# Tuning a nanobody against a Blautia DUF4367 protein

Target, a DUF4367 domain-containing protein from Blautia (possibly one domain of it): MSFDYQKNGDVVSFEQQKFNSKLIPSGDIIATVNGTNLYYVHYINKVVSDDYELTEQDKKDQASGKLVFSYDDSASQIDVSQVQSVNWNKDDIQYDLLQIDGKLSAGELADMAKEVINNRR

Starting nanobody: QVQLVESGGGLVRPGGSLRLSCAASGSTFSKLVFGWYRQAPGKQRELVARITTKGNTYYADSVKGRFTISRDNAKNAVYLQMNSLKPEDTAVYYCNAYPENRPGWEYWGQGTQVTVSS

A model of the two together, with the target as the first chain:
């Protein structure tokens, strides 16, 4: 299930999925809300064609978690975006609050996650 | 449901070789990016090697030329061939994976011990 929040012209996407597997949020714990840790990640996403060859810098950045690739055979040029998300697990549900090329800080995203946790049924 | 299970660790003399295996059960294996990490006693866990869904590889400088990561999509397995082993390679080795389309989430195995000692 997914839907978007709006804030001052920024779009923040909210996603949730029920998983049977033990996916663990990666990234830094930036807050704890009612015993639930909030994890923050910030990376660059490059949309590339299937025949794109990674540069040496690409390989280093991917290895450190700063860079992720999405593959699109119709891509005629490299599309680059910044992704920030706050992620958490609760009750076998995985949650993401995600912003692409947005201006909200990590703390502002965490505050939105806190509101989601405190107001959800 | 994805589970990562490492095997192939053990005791080996300096200059020897080991091949680690990571089996991914119940998975969408072809959509996962895999890595091998290691952690020596009292040290931070460090990335050793990574292999993408397209087969691109990365190696830490300390293992480059000696270790080879590979994947076999038919067997749902990832391997780390470790040659010319040194005492400095002694560590617990962990298989790691993350879905290509869900950065910020990852799976970990429980680890396998590698000991290089004369």

In the starting design, the binder's CDR3 lay against target strands that include Leu23 to Pro25, Val68 to Tyr71 and Gln94 to Asp96. Its CDR2 met a target helix bearing Lys59, Gln62 and Ala63. Residues are numbered sequentially along each chain, not by an antibody scheme.

All structures and binding changes here were computed, and none was measured in the lab. Each design was compared with the working design, the best one up to that point.

## 1. E106Q

The binder's Glu106, in CDR3, made a backbone-to-backbone hydrogen bond with target Ile24 and rested on Ser26. With glutamine there, computed binding held level, and the mutation was not kept. Both contacts survived, suggesting that neither needed the negative charge in this setting.

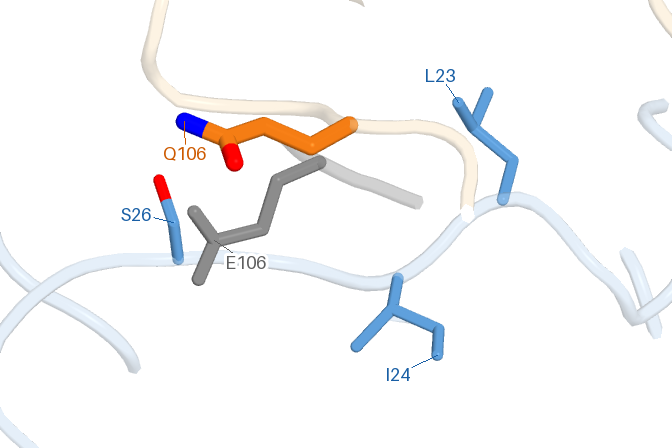
E106Q beside target Leu23, Ile24 and Ser26, with the old side chain gray, the new one orange and target residues blue. In every panel, a dashed line is a polar contact in that particular model; only those that persist from model to model count as bonds in the text.

## 2. P103H

Pro103, in the binder's CDR3, sat against target Tyr43 and Val68. Computed binding went up with histidine, and this became the working design.

His103 kept those contacts, reached Gly65 and hydrogen-bonded through its backbone to Tyr43. Elsewhere, binder Arg102 gained a salt bridge to target Glu15, and binder Trp108 paired backbones with target Lys22. Removing proline frees a backbone NH and loosens the chain, which may have let the loop settle better.

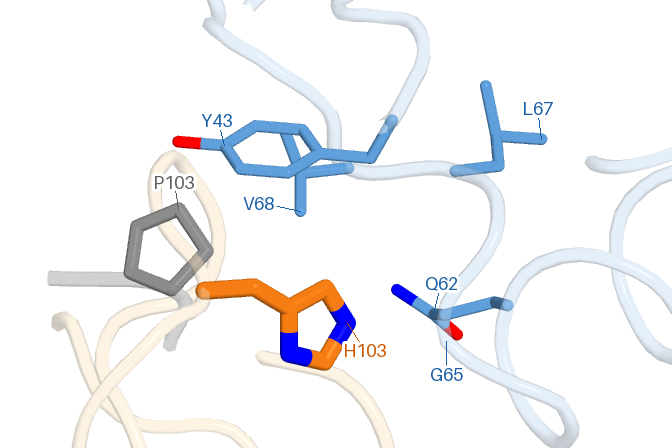
P103H with target Tyr43, Gly65 and Val68.

## 3. E100I

The binder's CDR3 residue Glu100 paired its backbone with target Phe69, and both touched and hydrogen-bonded to Tyr71. Isoleucine sent computed binding sharply down and was dropped. The variant could not be placed reliably on the target. A branched hydrocarbon side chain cannot accept hydrogen bonds, so the loss of a polar anchor is a plausible cause.

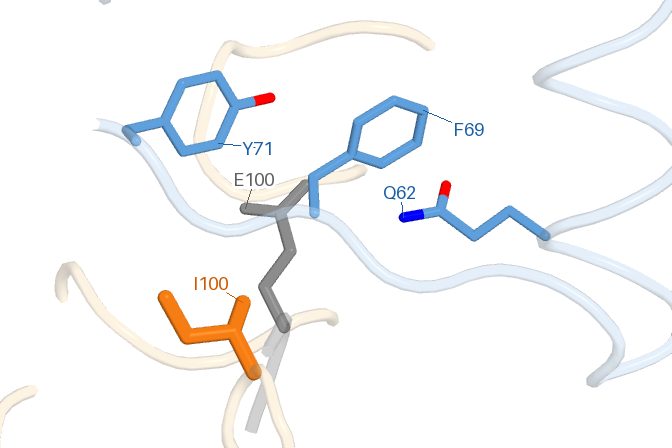
E100I laid onto the earlier design's pose, near target Gln62, Phe69 and Tyr71.

## 4. T52N

Thr52, in the binder's CDR2, only grazed target Leu54 and Gln62. Computed binding rose steeply with asparagine, which joined His103 in the working design.

Asn52 leaned on Gln62 and hydrogen-bonded to it, while binder Tyr98 gained a bond to the same residue's backbone. Asparagine's polar group reaches farther than threonine's, probably enough to turn a near miss into a grip on the helix.

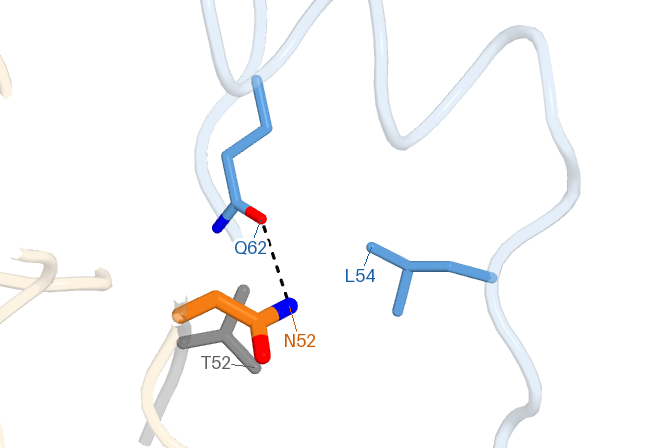
T52N with target Leu54 and Gln62.

## 5. Y58V/E106K

Binder Tyr58, in CDR2, covered Lys60 and Ala63 of the target helix, while Glu106 lay along target Ile24 and Ser26. The pair drove computed binding far down and was discarded. No dependable binding arrangement emerged. Losing the broad aromatic ring, reversing the charge at 106, or both could have been responsible.

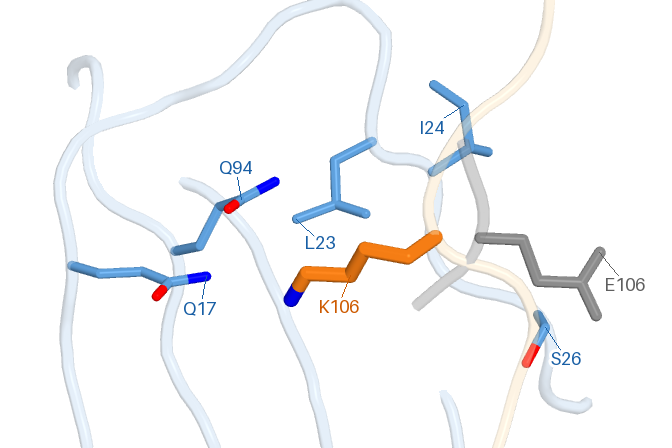
E106K laid onto the earlier design's pose, near target Gln17, Ile24, Ser26 and Gln94.

## 6. W105L/Y107H

In the binder's CDR3, Trp105 nestled among target Leu23, Ile24, Pro25, Asn87, Trp88 and Gln94 and hydrogen-bonded to Asp96. Tyr107 touched target Leu23. Computed binding fell heavily, and neither mutation was kept.

The model found no trustworthy position for this variant. Leucine lacks tryptophan's flat surface and ring NH, making it the natural suspect, though Y107H may have contributed.

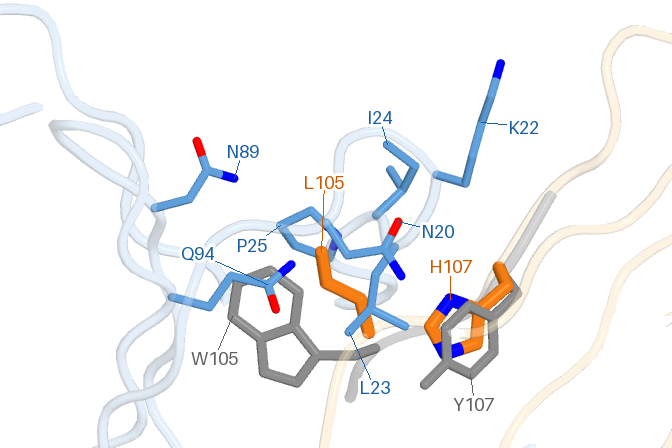
W105L/Y107H laid onto the earlier design's pose, near target Lys22, Leu23, Pro25 and Gln94.

## 7. E106Q

Glutamine was tried again, now alongside His103 and Asn52, with binder Glu106 still contacting target Ile24 and Ser26. This time computed binding went far down, leaving no reliable pose, and the working design stood. The contacts do not explain the difference from design 1. A mutation tolerated in one background evidently needs retesting in another.

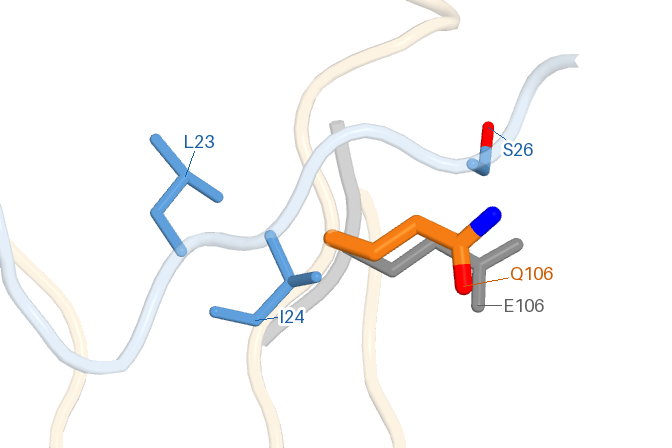
E106Q laid onto the earlier design's pose, near target Leu23, Ile24 and Ser26.

## 8. N56L/G104L

Binder Asn56, in CDR2, touched target Lys59. Gly104, in CDR3, made backbone hydrogen bonds to target Ser26 and Asn87. The two leucines brought a large drop in computed binding and were rejected.

Leu104 reached target Val41, Ser85, Asp96 and Leu98, but the Asn87 bond disappeared. Leu56 lay against target Leu54 instead of Lys59, and binder Asn52 traded its hold on Gln62 for a bond to Tyr71. Disturbing CDR2 may have outweighed the added packing, though the mutations were not separated.

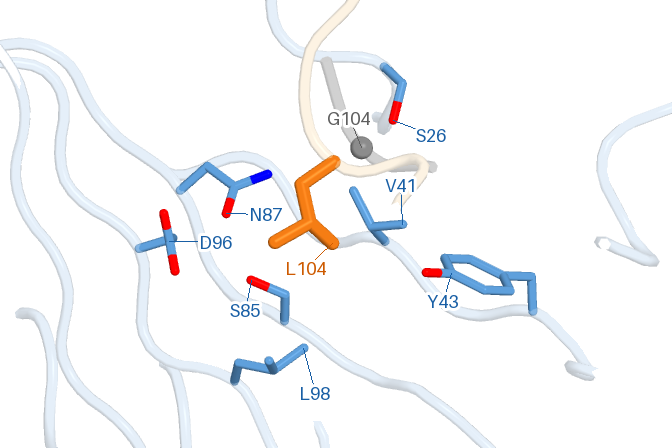
G104L with target Ser26, Val41, Ser85, Asp96 and Leu98.

## 9. T57H/G104A

The binder's Thr57, in CDR2, brushed target Lys59, and Gly104 bonded to target Ser26 and Asn87. Computed binding went down, so the working design stayed unchanged.

His57 remained peripheral. Ala104 kept the backbone pairing with Ser26 but lost Asn87, and binder Trp105 came away from target Asp96. The added methyl group may have nudged the loop, although T57H cannot be cleared.

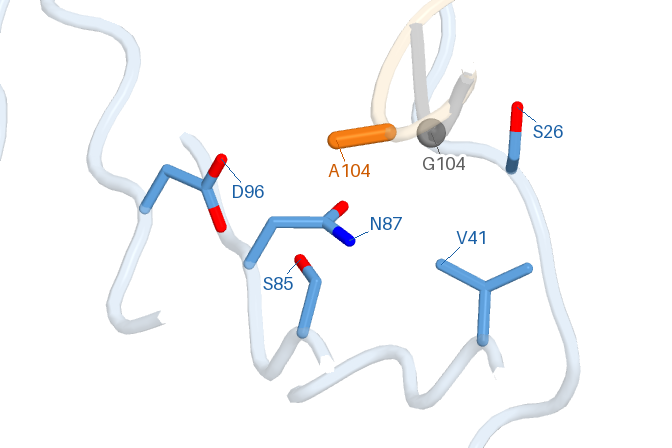
G104A with target Ser26, Asn87 and Asp96.

## 10. N101Y/Y107E

In the binder's CDR3, Asn101 rested on target Ser70 and Tyr107 on target Leu23. A steep fall in computed binding ruled out this pair.

Tyr101 merely skimmed Ser70 and its surroundings, so its bulk bought little. Glu107 still touched Leu23, but binder Trp108 lost its backbone bond to target Lys22. A carboxylate is a poor partner for leucine, yet either mutation could have caused the fall.

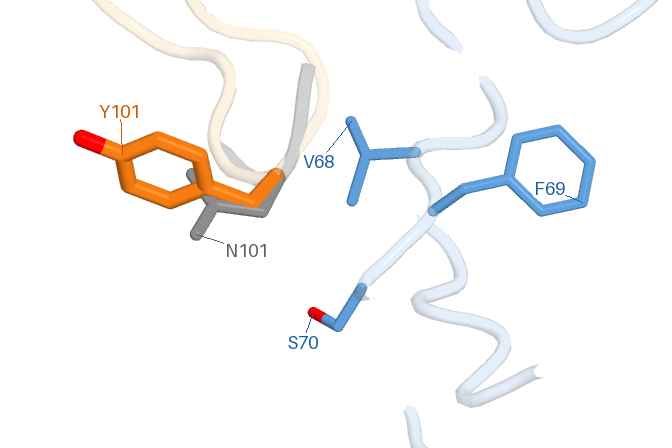
N101Y with target Val68, Phe69 and Ser70.

## 11. G104R

Here binder Gly104, with its backbone bonds to target Ser26 and Asn87, was changed alone. Arginine lowered computed binding and was not adopted.

Arg104 spread across target Val41, Ser85 and Leu98, hydrogen-bonded to Tyr43 and formed a salt bridge with Asp96. However, binder His103 lost its backbone bond to Tyr43, and binder Trp105 lost its bond to Asp96. The arginine seems to have taken partners from its neighbors, so its new contacts came at a price.

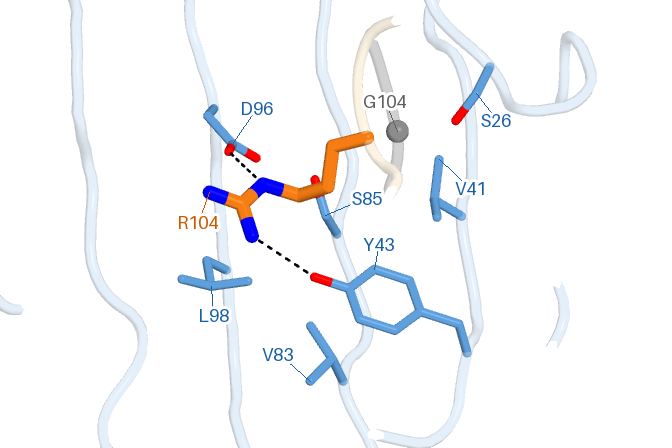
G104R with target Ser26, Val41, Tyr43, Asp96 and Leu98.

## 12. R50F/G104R

The same replacement of Gly104 was paired with a CDR2 mutation at binder Arg50, which touched target Ala63 and hydrogen-bonded to its backbone. Computed binding went up, and both mutations entered the working design.

Phe50 lay over Gln62 and Ala63, plausibly suiting the helix's small methyl side chain better than a charged group did. Arg104 now formed salt bridges with target Glu15 as well as Asp96, and binder Trp105 kept its Asp96 bond. Since G104R alone had lowered computed binding, R50F appears to have made the difference, either by itself or by helping the arginine fit.

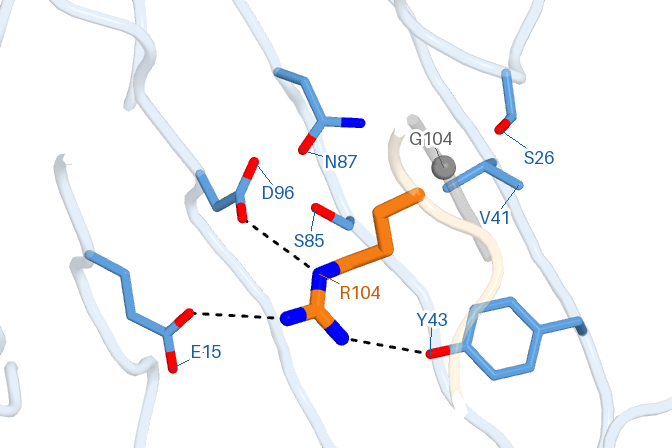
G104R with target Glu15, Ser26, Tyr43 and Asp96.

## 13. H103P/E106T

Binder His103 now touched target Ser26 and Tyr43 and bonded to the backbone of Gly65. Glu106 still lay along target Ile24 and Ser26. Computed binding dropped a long way, and the pair was set aside.

Pro103 lost the Gly65 bond, and Thr106 held Ile24 but left Ser26. Binder Glu100 also lost its backbone pairing with target Phe69, suggesting a wider shift in CDR3. The result agreed with design 2's preference for histidine, though threonine may share the blame.

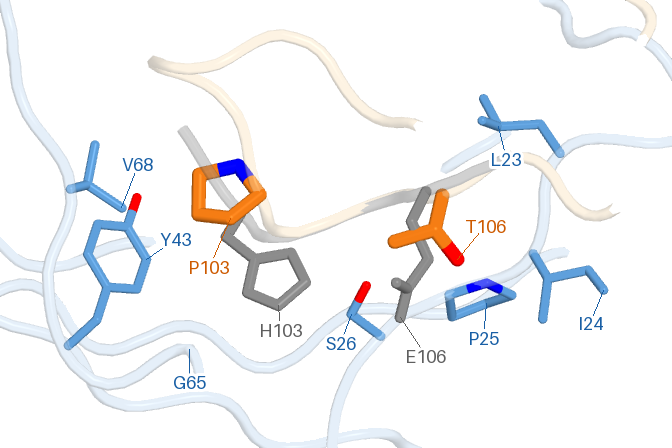
H103P/E106T with target Ile24, Ser26, Tyr43, Gly65 and Val68.

## 14. F50Y/E100D

Binder Phe50 covered target Gln62 and Ala63. Glu100 hydrogen-bonded to Gln62, paired backbones with Phe69 and touched Tyr71. These conservative mutations took computed binding sharply down and were not retained.

Tyr50 added hydrogen bonds to Gln62 and the backbone of Lys59, but Asp100 kept only glancing contact with the Val68 to Tyr71 strand. Aspartate has glutamate's charge with less reach. Together with design 3, this suggests that position 100 needs length as well as polarity, although F50Y was never tested alone.

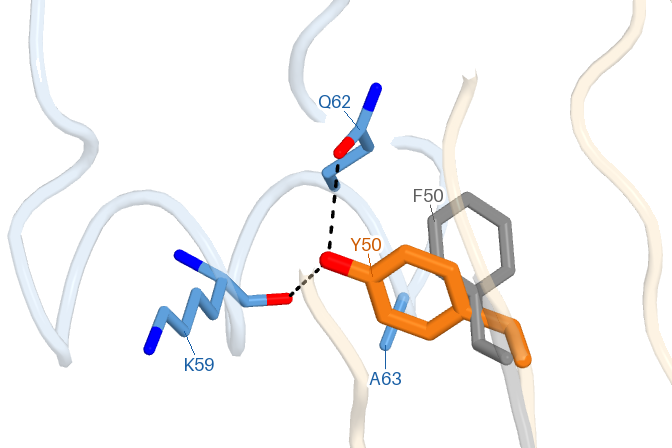
F50Y with target Lys59, Gln62 and Ala63.

## 15. R104V

Binder Arg104 bridged target Glu15 and Asp96, bonded to Ser26 and Tyr43, and packed against neighboring strand residues. With valine, computed binding was essentially unchanged, and arginine stayed.

Val104 preserved the Ser26 backbone bonds and touched target Ser85 and Asn87. Binder Arg102 took over both salt bridges, which may explain why Arg104 was dispensable. Binder Trp105 lost its Asp96 bond, so that loss alone need not be costly.

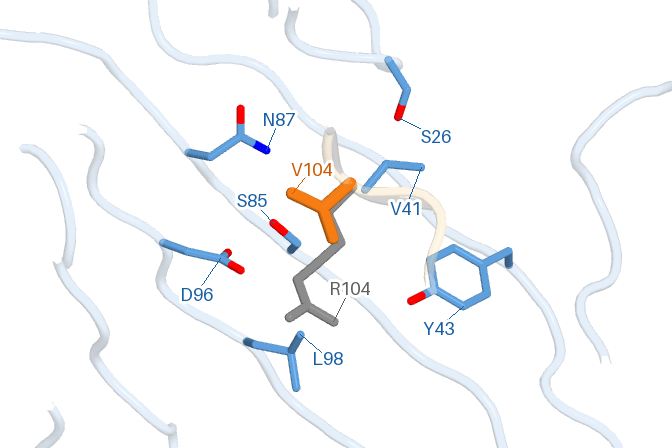
R104V with target Ser26, Ser85, Asn87 and Asp96.

## 16. Y98F/W105N

In the binder's CDR3, Tyr98 had only faint contact with target Gln62 and Gly65. Trp105 filled its pocket between the target's Leu23 and Asp96 strands. Computed binding declined, and neither mutation was carried forward.

Phe98 stayed marginal. Asn105 touched Leu23 and hydrogen-bonded to Gln94 but left the rest of the pocket unfilled. As in design 6, lost tryptophan packing is the likelier cause, though it was not isolated.

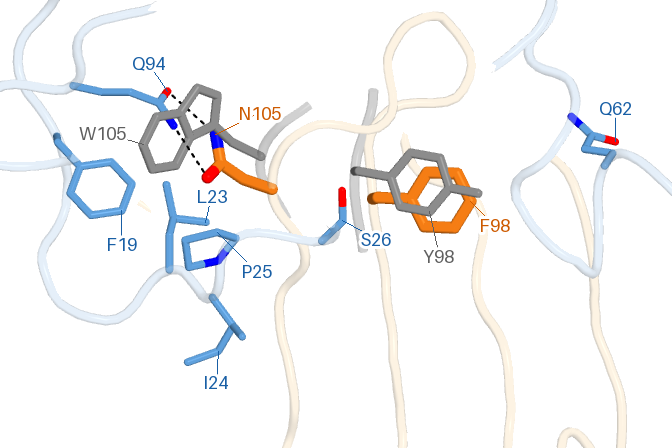
Y98F/W105N with target Leu23, Pro25, Gln62 and Gln94.

## 17. T53G

Thr53, in the binder's CDR2, lightly brushed target Tyr71. Glycine left computed binding about where it was, and threonine was retained. Gly53 made no persistent target contact, suggesting that this side chain had contributed little.

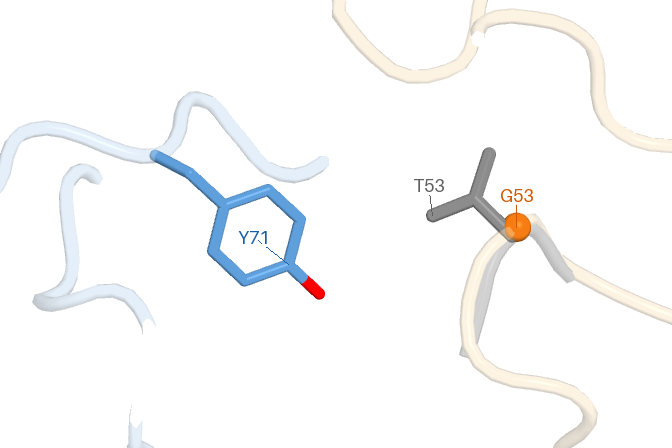
T53G near target Tyr71.

## The resulting nanobody

Design 12 was the best overall, carrying R50F/T52N/P103H/G104R. Its computed binding was far above that of the start, and its interface was predicted with confidence.

Final sequence: QVQLVESGGGLVRPGGSLRLSCAASGSTFSKLVFGWYRQAPGKQRELVAFINTKGNTYYADSVKGRFTISRDNAKNAVYLQMNSLKPEDTAVYYCNAYPENRHRWEYWGQGTQVTVSS

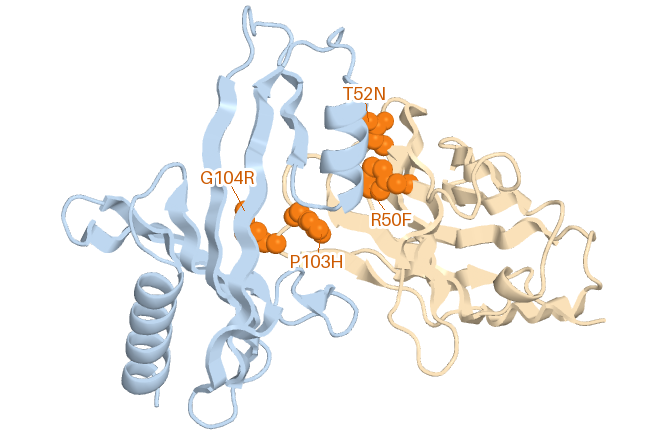
The final complex, with the target pale blue, the binder pale orange and side chains that differ from the start shown as orange spheres.

## What this target wants from a binder

At the target helix, the predictions favor a polar partner for Gln62, supplied by binder Asn52, the clearest single gain. They also appear to favor aromatic cover over Ala63, from binder Phe50 and Tyr58, though neither was tested alone.

Along the target strands, they favor a CDR3 whose backbone pairs with Ile24, Ser26 and Phe69. Binder position 100 did best with glutamate's long polar side chain, 103 with histidine rather than proline, and 105 with a pocket-filling tryptophan. Position 104 depended on context: arginine lost to glycine before Phe50 arrived, and valine matched arginine afterward. In both of those later designs, a binder arginine met target Glu15 and Asp96.

The predictions argue against shortening Glu100 or making it hydrophobic. They also counsel caution over shrinking Trp105 or replacing Glu106 or Tyr107, although much of that evidence came from paired mutations. Extra contacts appear worth having only when the existing anchors survive.